Student: The binder covers a mostly helical surface of a Chloroflexota cyclic nucleotide-binding domain-containing protein, where hydrophobic patches lie among charged side chains and loops.

The target is: MPENLPVIPLFEGFDAGQYSALNAIFERYKCPPNTTVFQQGDPPDFLYLILKGRAVIAYKPYDGPPIVITRLKVGDVFGWSAVIGGKKYTSSVMSVSELEALRIRRQDIFDLLNNSPEIGKIIIDRLALNVSPRWKNAHEQIHQFIETNRRQP

The starting design, an 82-residue minibinder, is: MKKVSFEKFKKRYEKAEGEEASDKEARAVMNAFLNTPILQKFVFLDAPFIDTYEDYEELASNGIDPEGVEMTYVLKNAMLKD

Structure prediction before any mutation:
């Protein structure tokens, strides 16, 4: 039998049947420090929510060394390619400490969104809320980058 | 906001991804966007337009969050491109 879901805001407000459905598709993930959770280019099989510990997102350019993009902490969500990323993760994620997370398989995300939209819309919106400050920062950087490059002859 | 059919969305999504997608995948992505106000705000109000793979890779290579770049590229092209 799977472990019970943690008592966190993500799972608030569901009736018993809905909670049971969510408990069947979210799973616990644990790894020691300095573990590659997934690599850039891997199939985007899971979306993750950090319950404990820290991690980093890194990107490897084609012709350069890896770049640390951001640092992740409890409450952060990573692996969004599993929702909107086609065939591969666009970055790597590595643990910095012992890491505990909830994760949900990509195919179960698709089933939730397509077959249980009342649950799916709430869950995805709540997970997106946890990451939205990071995405807003990325938009500001994109604007700045585009302004700089538009002035190149 | 212009309504888009699933068939038009799927074609645009596949073009943005550069690969074919199952109906299950394409419909899930469409449903995620249409039912998630945070993603709609992210795409419509805050995101610049990114229209080629070179822009995508160049932005990420300069340290801009690849998930934000990927999501902006895919959703803008699938929902708004005409």

Tutor: None of these binders has been made or tested, so every structure and binding effect is a prediction.

Student: Binder A28, in helix 2, rests against target F110 and L113, with a backbone hydrogen bond to N114. Would A28N tighten or loosen the grip?

Tutor: Loosen it greatly, by prediction. No reliable binding pose emerges. Asparagine is probably too large and polar for that hydrophobic spot.

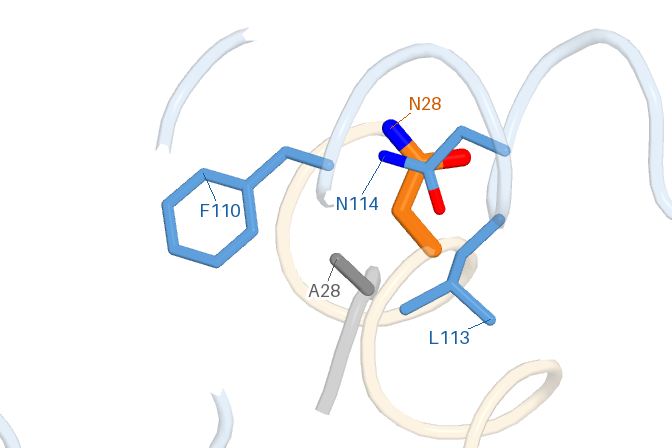
A28N overlaid on the earlier pose, with the old side chain gray, the new orange, and target F110, L113 and N114 blue. Here and below, any dashes link polar atoms that lie close in one sampled model; some don't hold up in repeat predictions, and the text doesn't count them.

Student: Binder N62, in helix 4, touches target F145. Is N62V better, worse or equivalent?

Tutor: A far worse predicted binder, with no convincing placement. Valine could suit an aromatic neighbor, so that contact doesn't explain the loss.

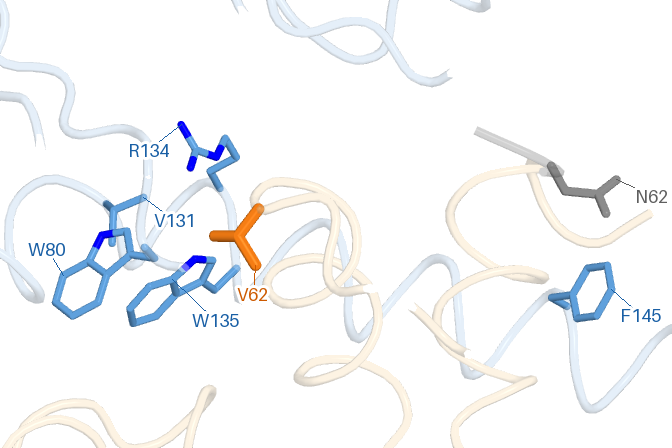
N62V overlaid on the earlier pose, with target R134, W135 and F145.

Student: Binder E58, in the same helix, also meets target F145. Which binds more tightly, E58M or the starting design?

Tutor: The starting design is expected to, by far. The variant's pose is uncertain; glutamate's charge may matter beyond that contact.

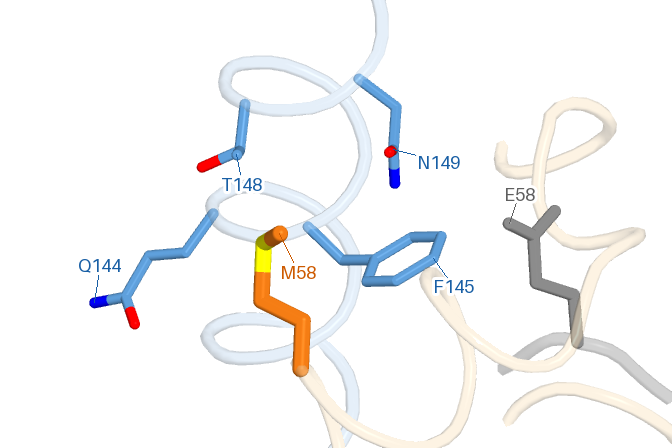
E58M overlaid on the earlier pose, with target Q144, F145 and T148.

Student: Binder loop residue D65 touches target I69 and forms a salt bridge with R134. What would D65E do to the grip?

Tutor: Weaken it sharply in the prediction, leaving no dependable pose. The charge is unchanged, so the extra length probably fits poorly.

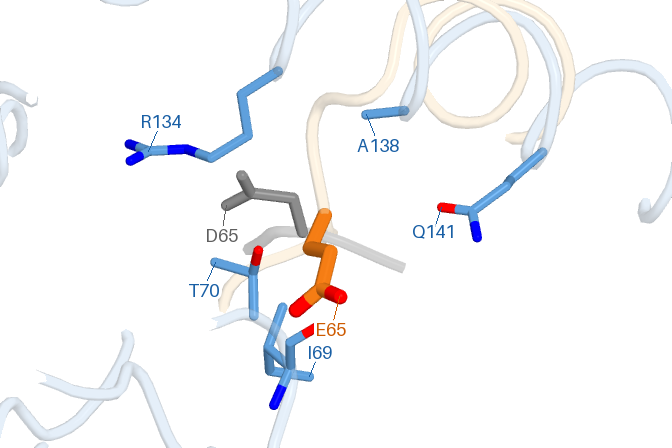
D65E overlaid on the earlier pose, with target I69 and R134.

Student: Binder T36, in a loop, lies against target I124 and D125. How does T36S rate?

Tutor: A better predicted binder, and now the best design so far. Serine gives up target I124 but hydrogen-bonds to D125, while binder I38 gains packing against D125 and binder L39 against target A128. Dropping the methyl may let the hydroxyl turn toward the carboxylate.

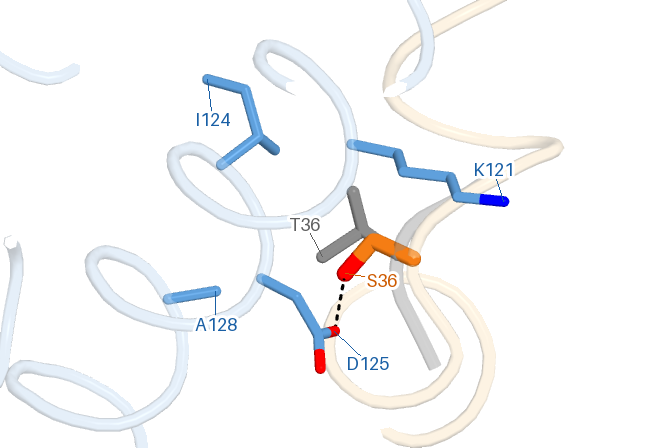
T36S with target I124, D125 and A128.

Student: Binder F42, in helix 3, contacts target W135 and H139. Which holds tighter, F42N or the best design so far?

Tutor: Neither; they are predicted to be equivalent, so F42 stays. Asparagine keeps target W135, hydrogen-bonds to S132 and has a backbone hydrogen bond with H139, perhaps offsetting the lost ring.

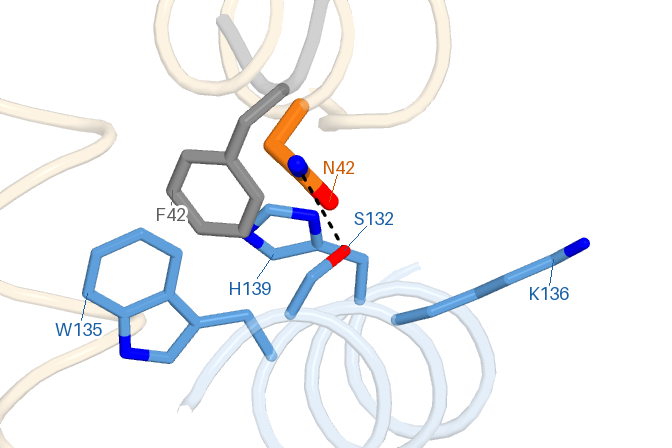
F42N with target S132, W135 and H139.

Student: With S36 in place, binder D65 still meets target I69 and R134. Would D65E tighten or loosen the grip here?

Tutor: The modelled grip again loosens greatly, without a trustworthy pose. Aspartate's shorter reach seems preferred in both settings.

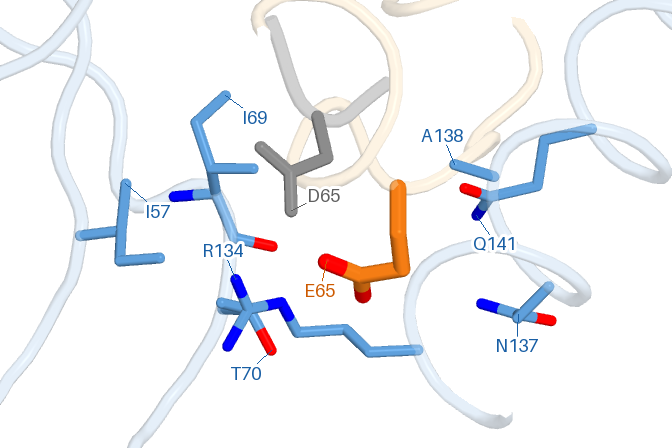
D65E overlaid on the earlier pose, with target I69, R134 and A138.

Student: Binder V74, in helix 5, sits against target I84. Is V74W better, worse or equivalent?

Tutor: Far worse, as computed. Tryptophan only grazes I84, and binder V29 loses its contact with that residue. The bulky ring probably disturbs packing along this target loop.

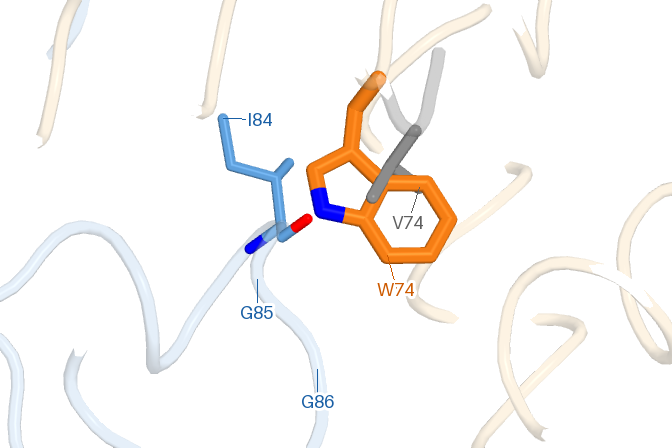
V74W with target I84, G85 and G86.

Student: Neighboring binder L75 also touches target I84. How does L75F compare with the best design so far?

Tutor: The leucine version is predicted to bind much more tightly. The variant has no clear pose, perhaps because a rigid ring cannot fit where leucine does.

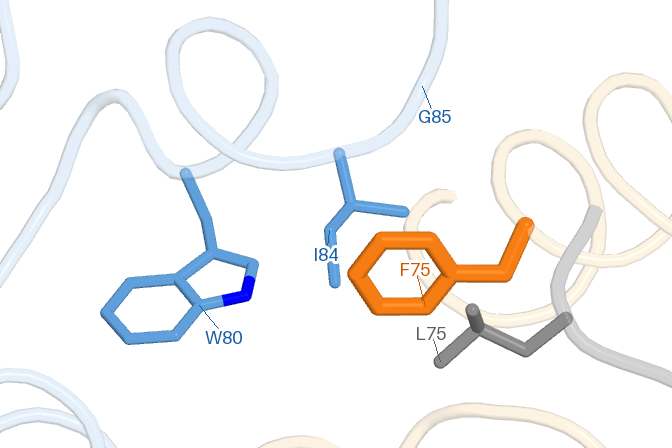
L75F overlaid on the earlier pose, with target W80, I84 and G85.

Student: Binder loop residue I64 nestles against target Q141, I142 and F145. Would I64Y strengthen or weaken the hold?

Tutor: Weaken it greatly, the prediction says, leaving the placement uncertain. This largely hydrophobic patch likely prefers a compact side chain to tyrosine's long, polar-tipped one.

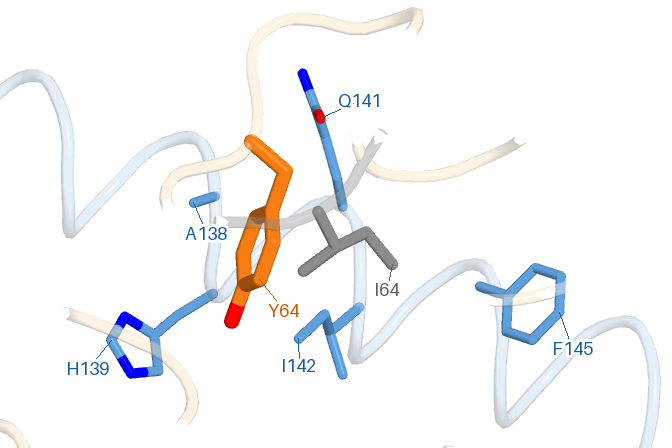
I64Y with target Q141, I142 and F145.

Student: Binder E70, in helix 5, hydrogen-bonds to target S81 and touches T90. What is the verdict on E70W?

Tutor: A far better predicted binder, so W70 is carried forward with S36. The hydrogen bond goes, but the ring lies against target G85 and T90, and binder L39 reaches target W80. Glycine's lack of a side chain may leave a surface that a broad ring can cover.

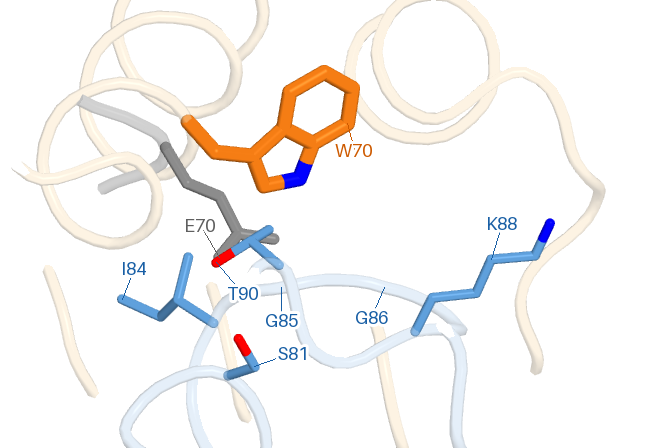
E70W with target S81, G85 and T90.

Student: Binder D46, in helix 3, now hydrogen-bonds to target H139 and touches both it and I142. Which binds more tightly, D46L or the best design so far?

Tutor: The D46L variant, by prediction, so it joins the kept edits. Leucine rests on target H139, while binder L39 gains target I84 and binder M71 gains target W80. Nonpolar packing may serve better than a partly buried charge.

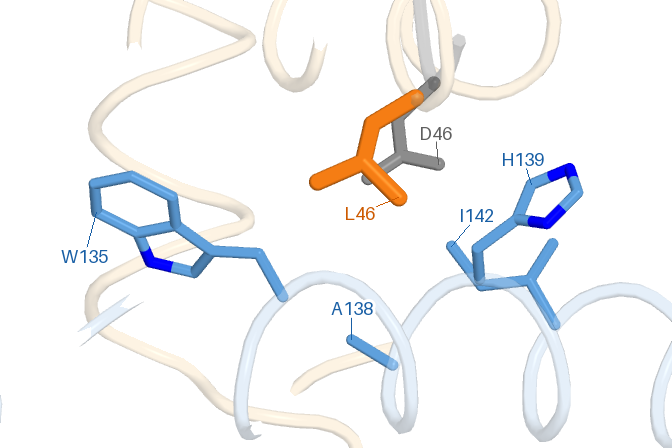
D46L with target H139 and I142.

Student: Binder E67, in helix 5, hydrogen-bonds to the backbone of target W80 and S81 and forms a salt bridge with R134. Would E67R tighten or loosen the grip?

Tutor: A large loosening is expected. Arginine still touches W80 and S81 and bonds to the backbone of target I84 and G85, but both binder salt bridges to R134, from positions 65 and 67, disappear. Charge repulsion is a likely cause.

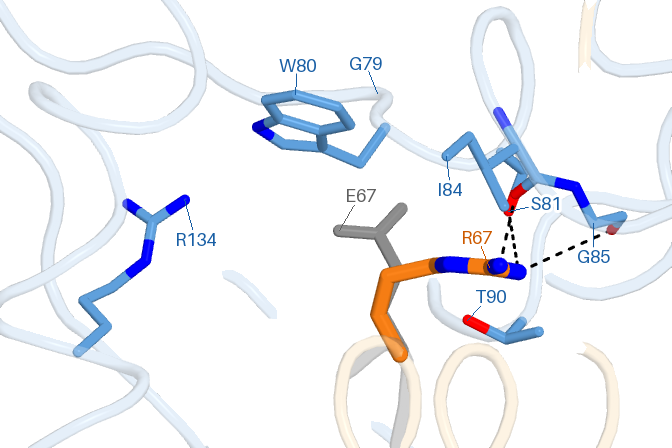
E67R with target W80, S81, I84, G85 and R134.

Student: Binder N35, in helix 2, leans on target K121. Is N35D better, worse or equivalent?

Tutor: Equivalent in predicted binding, so N35 stays. Aspartate touches K121 without forming a salt bridge, and binder D65 loses its bridge to target R134. A nearby opposite charge apparently isn't enough.

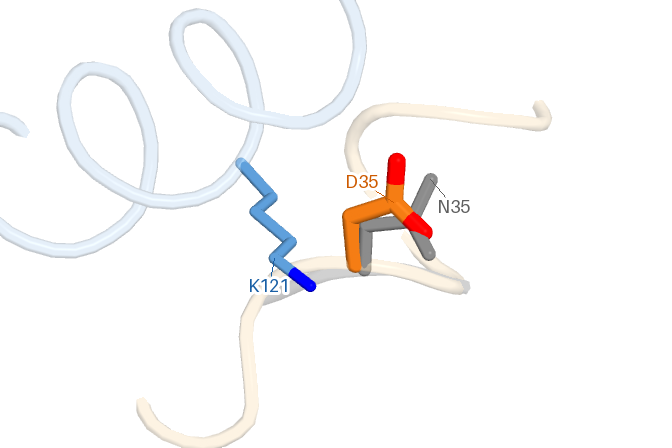
N35D with target K121.

Student: Binder Y56, in helix 4, only brushes target Y59. Does Y56D or the best design so far hold tighter?

Tutor: The best design so far, by a wide computed margin. Aspartate does contact Y59, but binder L39, F42 and L59 lose target I84, K136 and I142, respectively. The tyrosine may support the binder's shape or orientation.

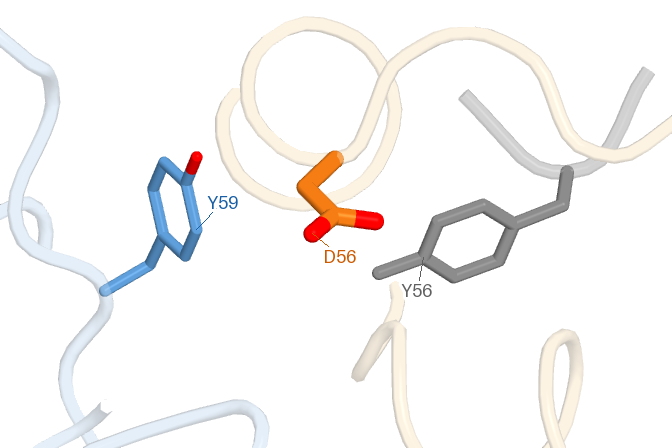
Y56D with target Y59, the old binder overlaid on the new pose.

Student: Binder N62 still touches target F145. Would N62I firm up or relax the grip?

Tutor: Likely neither, by prediction, so N62 stays. Isoleucine keeps F145, though binder I64 loses it. Since the similar valine fares badly in the starting design, the intervening edits may make this position more tolerant.

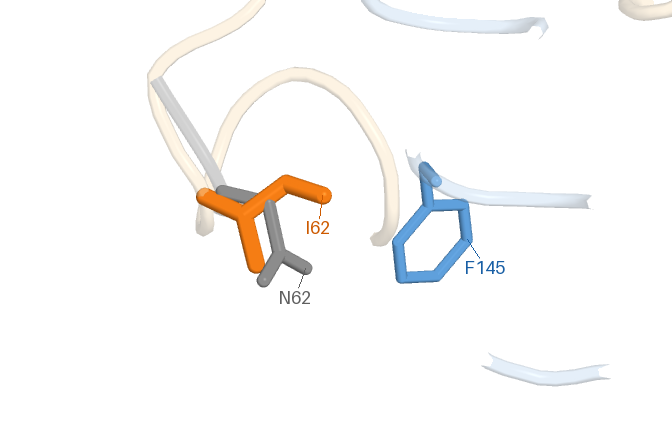
N62I with target F145.

Student: Binder M71, in helix 5, fits against target W80, I84 and W135. How does M71W rate?

Tutor: A far worse predicted binder. Tryptophan keeps only I84, and binder L75 loses its contact there. Flexible methionine probably reaches into a space that the stiff ring cannot.

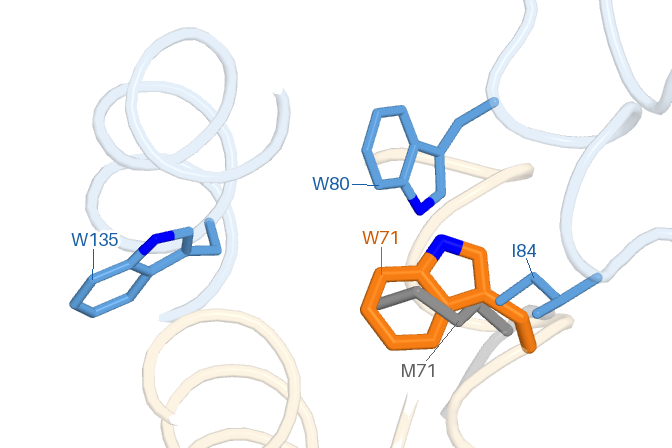
M71W with target W80, I84 and W135.

Student: Which design is best overall?

Tutor: The one combining T36S, E70W and D46L, with a confidently modelled interface and far better predicted binding than the start.

Its sequence is: MKKVSFEKFKKRYEKAEGEEASDKEARAVMNAFLNSPILQKFVFLLAPFIDTYEDYEELASNGIDPEGVWMTYVLKNAMLKD

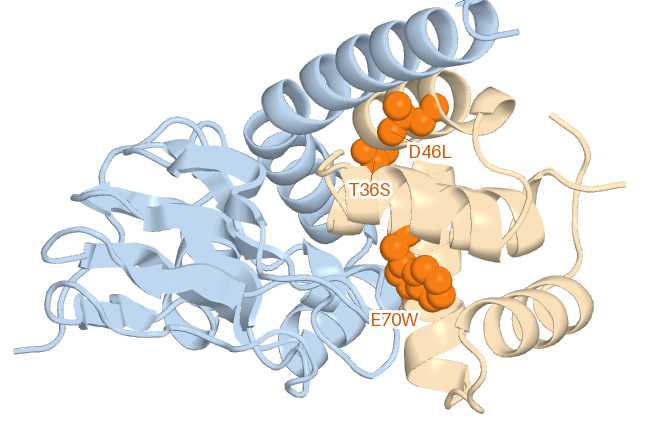
The final complex, target pale blue and binder pale orange, with the changed side chains as orange spheres.

Student: So what does this target want from a binder?

Tutor: The predictions favor a broad ring at binder position 70 against target T90, leucine at 46 against target H139, and a small hydrogen-bond donor at 36 for target D125. They also favor acidic binder residues facing target R134: the short D65, and E67.

Well-fitted hydrophobic side chains appear to carry much of the rest: binder A28 against target F110 and L113, binder I64 against target I142 and F145, and binder L39, M71 and L75 around target I84. Binder positions 35 and 42 tolerate the polar edits described, while 62 gives mixed results.

The predictions argue against extra bulk at binder positions 28, 64, 71, 74 and 75, a longer acid at 65 and a positive charge at 67. They also favor keeping binder Y56 and E58, despite their modest contacts.